# Substitutions in a nanobody designed against TrbF

The starting design is a 120-residue nanobody modelled against the conjugal transfer protein TrbF from an unclassified Brevundimonas.

Target sequence: EPNEAQISHALAGWVRDVRSKSIDPIVIRQNWLRAYDLLTPKAATFLNAWAQTHDPFVDVGREAVNVEILNVVRRSGRTFDLQWRETRFVNGQAAGAQRWRALITTTLQPPKTEAELLRNPLGLKIEDVSWTPDVA

Starting nanobody: QVQLQESGGGLVQAGGSLRLSCAASGSDIRFYRMGWYRQAPGKQRELLASISMFGKTNYADSVKDRFTISRDNAKNTVYLQINSLKPEDTAVYYCNSRLEGDYDPAYNYWGQGTQVTVSS

Structure prediction before any mutation:
């Protein structure tokens, strides 16, 4: 099934999809659609709750966030530690940077339909997410 | 190309309740902000409630203690529970969908409406 490098690449992509912010709302919607394709219902509940207070469509066109993945490390069988840096831009000017860290628990759910295969060929799903600003 | 169909309206006595449903087809509502509006004869259409793609709700002050909007993305359906109904709630109730980010009115879709009539 998927190897560790494939899982790490998918998780890094997922973090970019939900944590970066394009100035173009079409791109924001495409990124979030792609991100939800990797989620179990439990993880989708987490992301929905977070987005209600961190809505990616607020200040669209005036604010952007760039994400740089710093590290992806497997901590246990299904749990991965991801670290990234977010650089916020307001009206095209850098307005600060913040490091973040997440623990992401994965599971495998092989795609059952052609549509699922196209959206998620690895069958990799995110089951649980916990993230926090990294003070170190 | 979202097609919206409301149901659940009707005649109800004051103090009663109704649950309005809005079944969507033609597109997945996951990425749409969904809303309920009403329009009484001779009045402008007013926004009653909206629910974001993430589940955040907003209500008009006139209804926020009596009305509850919810969505079931798996059934592609949005609901409005309307309680403690008053004669002044009599109106045609409309379901609405629009893309998050408040772009292009061409993506602003409406149902045909369902009549709610509240008798004293």
């Amino acid at each position: 099934e998927p190897n560790e490098a494939q899982i790490s690449h998918a998780l890094a992509g997922w973090v970019r999809d939900v944590r970066s912010k394009s100035i173009d709302p079409i791109v924001i919607r495409q990124n979030w659609l792609r991100a939800y394709d990797l989620l179990t219902p439990k993880a989708a509940t987490f992301l929905n709750a977070w987005a209600q207070t961190h809505d990616p469509f607020v200040d669209v066109g005036r604010e952007a966030v760039n994400v740089e993945i710093l590290n992806v490390v497997r901590r246990s069988g299904r749990t991965f530690d991801l670290q990234w840096r977010e650089t916020r831009f307001v009206n095209g000017q850098a307005a600060g940077a913040q490091r973040w860290r997440a623990l992401i628990t994965t599971t495998l759910q092989p795609p059952k339909t052609e549509a699922e295969l196209l959206r998620n060929p690895l069958g990799l799903k995110i089951e649980d997410v916990s993230w926090t600003p990294d003070v170190a | 190309q979202v097609q919206l169909q409301e149901s659940g309206g009707g005649l109800v006595q004051a103090g009663g309740s109704l649950r309005l449903s809005c079944a969507a087809s033609g597109s997945d509502i996951r990425f749409y902000r969904m809303g309920w509006y009403r329009q009484a004869p001779g009045k402008q259409r007013e926004l009653l409630a909206s629910i974001s793609m993430f589940g955040k709700t907003n209500y008009a002050d006139s209804v926020k203690d009596r009305f509850t909007i919810s969505r079931d993305n798996a059934k592609n359906t949005v609901y409005l529970q309307i309680n403690s109904l008053k004669p002044e709630d009599t109106a045609v109730y409309y379901c609405n969908s629009r893309l998050e980010g408040d772009y292009d009115p061409a993506y602003n879709y409406w149902g045909q409406g369902t009549q709610v009539t509240v008798s004293s």

Numbering runs sequentially along each chain, without an antibody scheme. Every effect described comes from structure prediction, so poses and outcomes alike are computed, not measured.

The nanobody uses all three CDR loops. In CDR1, F31 rests on target L33. In CDR2, F54 lies against target W32, A51, P56 and F57 and makes a backbone hydrogen bond to target Q52, while M53 meets target F57 and K56 meets target Q52. In CDR3, L99 packs against target R29, and E100 touches target F57 and hydrogen-bonds to R29 through the backbone.

Each mutant is compared with the parent sequence, the best design up to that point.

## F to T at position 31 and L to T at position 99

This mutant is a better predicted binder and becomes the parent sequence. Where F31 met only target L33, the smaller, polar T31 also packs against target R29 and hydrogen-bonds to it. Binder Y32 engages R29 too, and binder Y103 reaches target F57. T99 gives up the leucine's contact with R29, and binder E100 loses its backbone bond. The new CDR1 contacts may outweigh these losses, but neither substitution is tested alone.

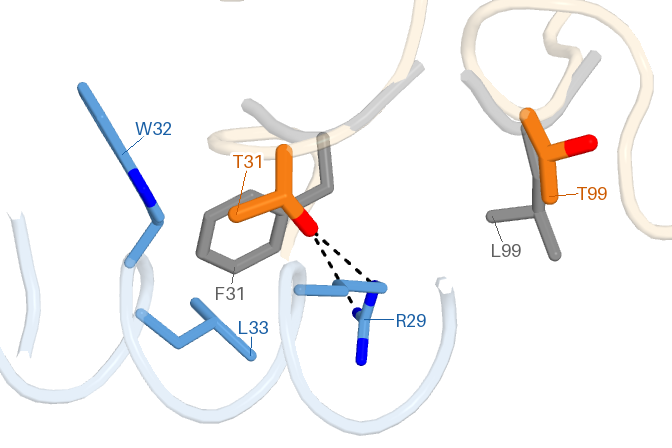
F to T at 31 and L to T at 99 near target R29, W32 and L33, with old side chains gray, new ones orange and target residues blue. Only one of the repeated predictions is pictured each time, with dashes for its possible hydrogen bonds; some don't hold up in repeat predictions, and the text doesn't count them.

## Y to L at position 103

The ranking is about unchanged, and the parent sequence stays. In CDR3, Y103 lay against target P25 and F57. Leucine keeps only P25, while binder R30 gains target Y36. The aromatic ring here appears dispensable.

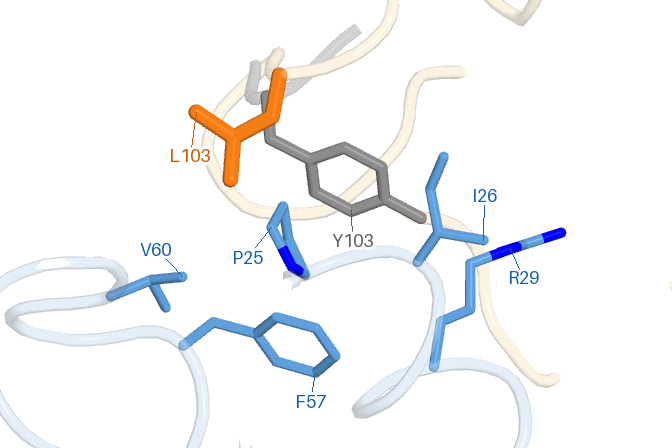
Y to L at 103, with target P25, R29 and F57.

## T to E at position 31 and E to W at position 100

The pair is expected to hurt greatly and is dropped. The model cannot place this mutant reliably, so its contacts are unknown. Both positions mattered to the parent's pose: T31 bonded to target R29, and E100 touched target F57, though near the like-charged target D55. Either larger side chain could be at fault.

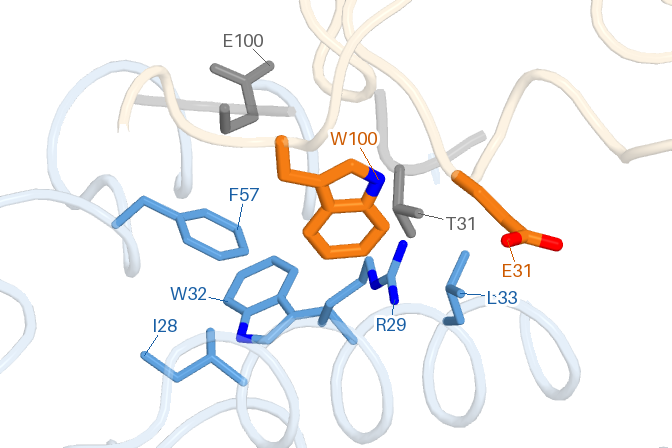
T to E at 31 and E to W at 100, with target R29, L33 and F57.

## T to Y at position 31 and M to R at position 53

This mutant ranks far lower and is discarded, with no dependable pose. Tyrosine removes the threonine that bonded to target R29, and arginine puts a charge where M53 gave target F57 a nonpolar neighbor. The starting design accommodated F31, so a ring at 31 is an incomplete explanation.

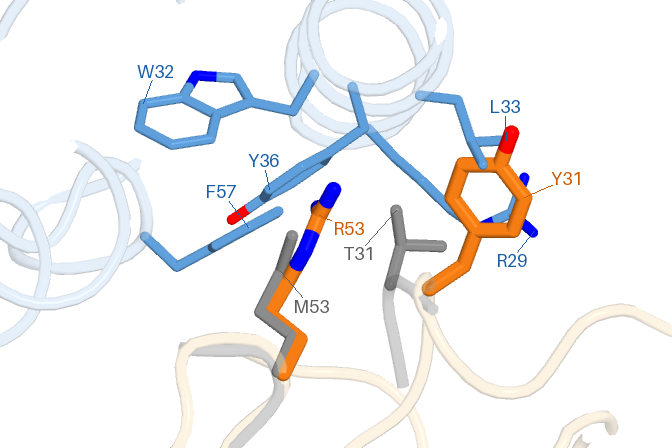
T to Y at 31 and M to R at 53, laid onto the parent's pose beside target R29, L33 and F57.

## R to D at position 30 and E to D at position 100

The result is a much poorer predicted binder, and the parent stands. In CDR1, R30 lay on target L33 and formed a salt bridge with target D37. Aspartate could repel D37, and shortening E100 could lose target F57, but the pose is too uncertain to check either idea.

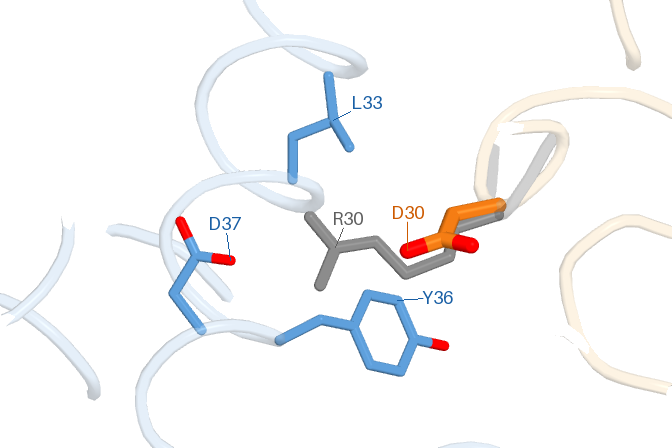
R to D at 30, laid onto the parent's pose beside target L33, Y36 and D37.

## G to H at position 55

This substitution is expected to help and is carried forward. In CDR2, G55 only grazed target Q52. Histidine brushes target N48 as well, while binder Y32 loses its contacts with target R29. A polar side chain may suit these two amides, but such light contact does not explain the gain.

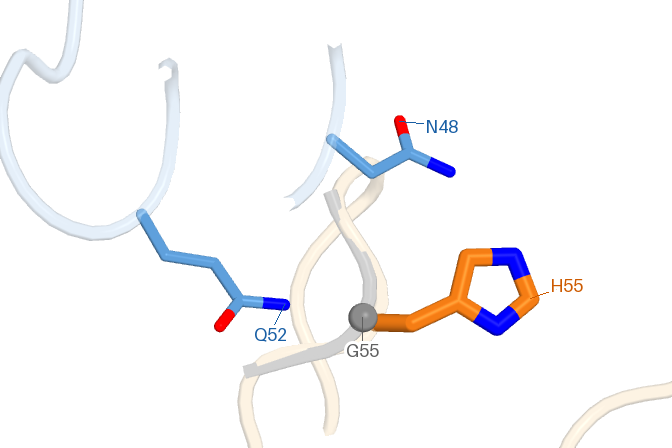
G to H at 55, with target N48 and Q52.

## R to S at position 30 and T to N at position 31

The mutant ranks lower and is not kept. Serine ends R30's close approach to the like-charged target R119, but finds no stable partner. N31 keeps target L33 and loses target R29, and binder M53 leaves target F57. The lost packing probably outweighs any electrostatic relief.

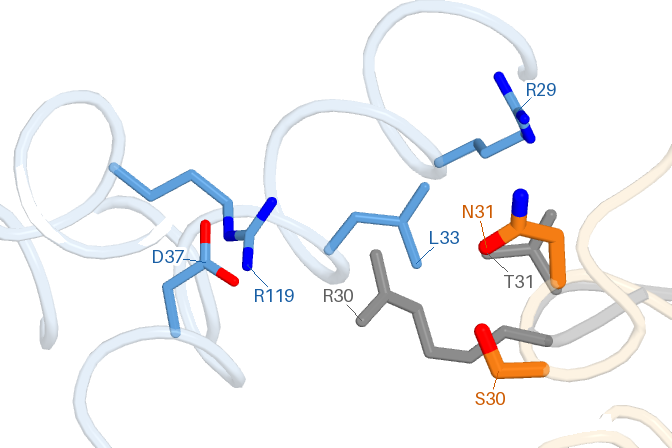
R to S at 30 and T to N at 31, with target R29, L33, D37 and R119.

## H to Q at position 55

Predicted binding is about the same, so H55 stays. Glutamine skims target N48 and Q52 just as histidine does, suggesting that this position does not need the imidazole ring.

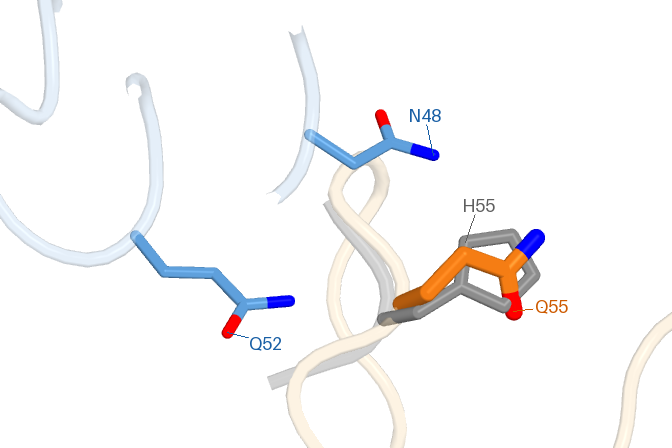
H to Q at 55, with target N48 and Q52.

## F to T at position 54 and E to F at position 100

This mutant ranks far below the parent and is set aside, without a trustworthy pose. F54 lay against target W32, N48, A51, P56 and F57, a largely nonpolar surface that threonine is probably too small to cover. The simultaneous loss of E100 beside target F57 may also contribute.

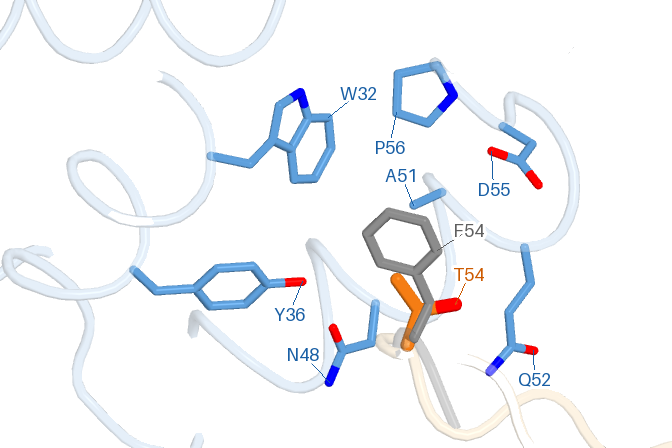
F to T at 54, laid onto the parent's pose among target W32, A51, Q52 and P56.

## H to A at position 55 and K to Q at position 56

These CDR2 substitutions are expected to hurt badly, and neither is kept. H55 lightly touched target N48 and Q52, and K56 packed along Q52. The mutant's placement is uncertain, and those modest contacts do not account for so large a drop.

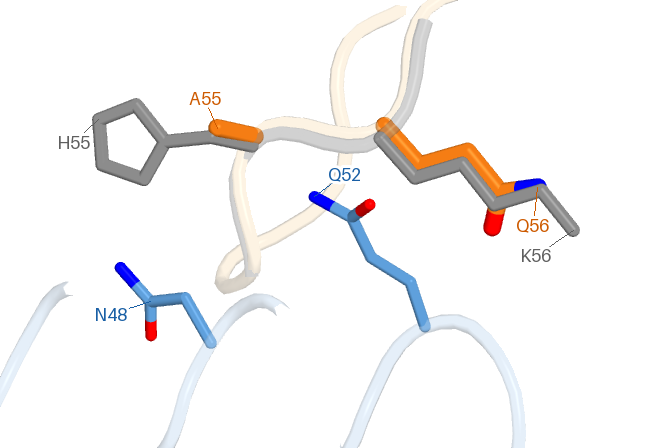
H to A at 55 and K to Q at 56, with target N48 and Q52.

## T to L at position 99 and D to E at position 102

This is a far better predicted binder and becomes the parent sequence. Neither T99 nor D102 had a lasting target contact. The restored leucine packs against target R29, and the longer glutamate just reaches it. Binder E100 regains its backbone bond to R29 and is no longer close to target D55. Binder R30 gains target L33, while binder Y103 leaves target P25 and F57. CDR3 seems to settle around R29, though neither substitution can be credited alone.

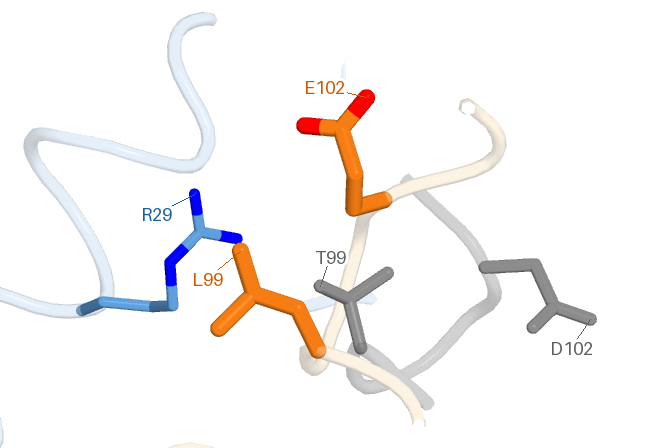
T to L at 99 and D to E at 102, with target R29.

## G to H at position 101

The mutant ranks much lower, so glycine stays. In CDR3, G101 grazed target P25, R29 and F57, whereas histidine packs against target F57 and V60. Added packing is evidently not enough. The loop may need glycine's small size or backbone freedom to sit beside R29.

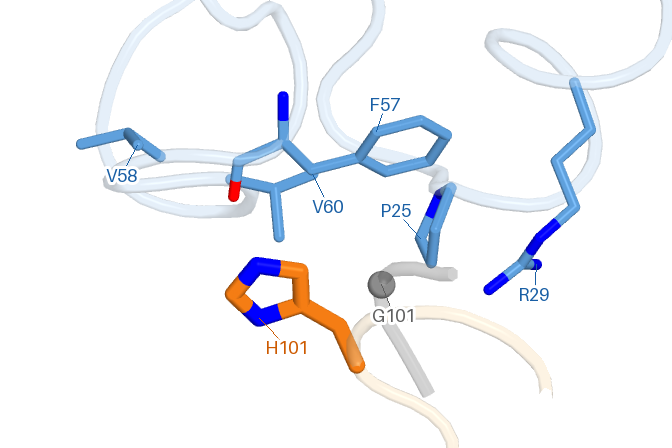
G to H at 101, with target P25, R29, F57 and V60.

## E to L at position 100 and E to W at position 102

This pair gives a far poorer predicted binder and is dropped. L100 loses the backbone bond to target R29 and only skims target F57. W102 trades R29 for target P25, and binder L99 also leaves R29. Binder D28 and T31 gain hydrogen bonds to R29 and binder M53 reaches target W32, but these apparently cannot replace CDR3's hold on the arginine.

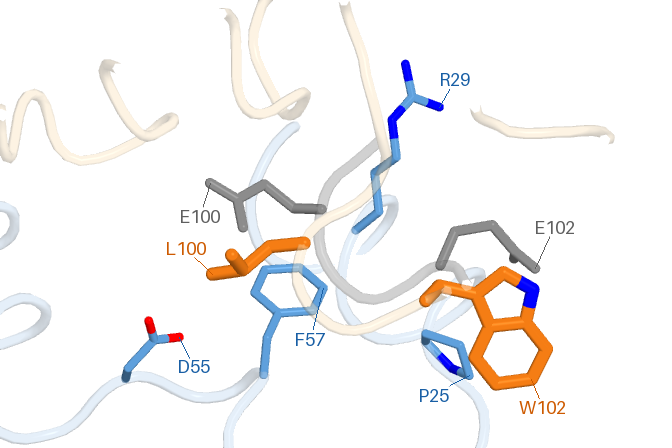
E to L at 100 and E to W at 102, with target P25, R29 and F57.

## R to K at position 30

This substitution is expected to hurt greatly, and R30 is retained. Lysine keeps the positive charge and the contact with target L33, and avoids target R119, but it loses the salt bridge to target D37. Arginine's longer reach and broad guanidinium group probably matter here.

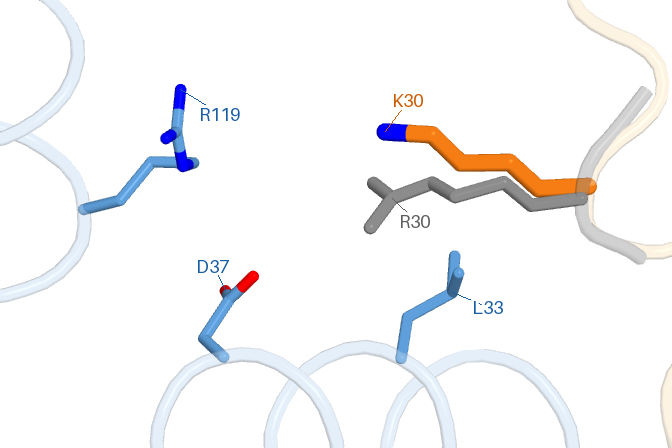
R to K at 30, with target L33, D37 and R119.

## R to D at position 30 and F to M at position 54

The mutant ranks far lower and is not adopted. D30 touches target L33 but cannot bridge to target D37. M54 keeps much of the phenylalanine's packing, yet loses target Y36 and the backbone bond to target Q52. New contacts from binder R33 (a salt bridge to target D55), M53 and H55 do not compensate. Since replacing R30 with lysine was costly by itself, methionine's share is unclear.

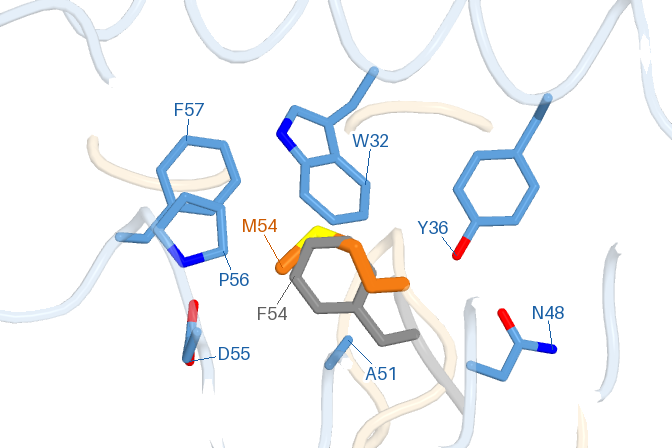
F to M at 54, with target W32, Y36, A51, P56 and F57.

## What the predictions favor

The best design carries T31, H55 and E102, with L99 restored. It ranks far above the start, and its predicted interface is confident.

Final nanobody: QVQLQESGGGLVQAGGSLRLSCAASGSDIRTYRMGWYRQAPGKQRELLASISMFHKTNYADSVKDRFTISRDNAKNTVYLQINSLKPEDTAVYYCNSRLEGEYDPAYNYWGQGTQVTVSS

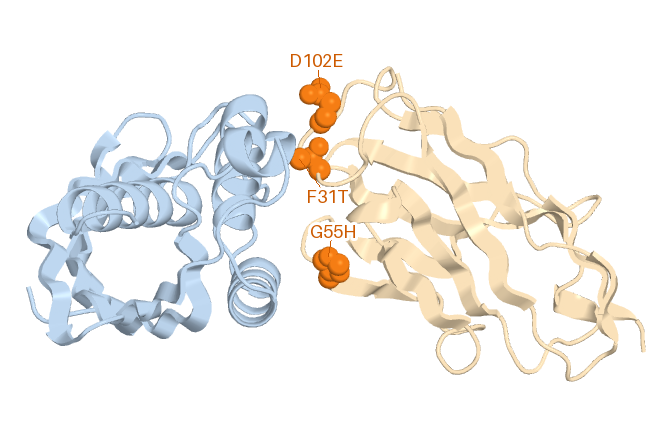
The final complex, with target pale blue, binder pale orange and side chains that differ from the start as orange spheres.

The predictions favor a binder that surrounds target R29 with a small T31, a nonpolar L99 and a backbone hydrogen bond from E100, with G101 and E102 alongside. They favor arginine at binder position 30, lying over target L33 and reaching D37. For the patch of target W32, Y36, A51, P56 and F57, they favor the aromatic F54, with the nonpolar M53 beside it. Near target N48 and Q52, histidine or glutamine serves at binder position 55, next to K56.

The clearest things to avoid are lysine at binder position 30 and histidine at 101. Every mutant that replaces binder F54 or E100 also ranks far lower, but each carries a second substitution, so those preferences are less certain.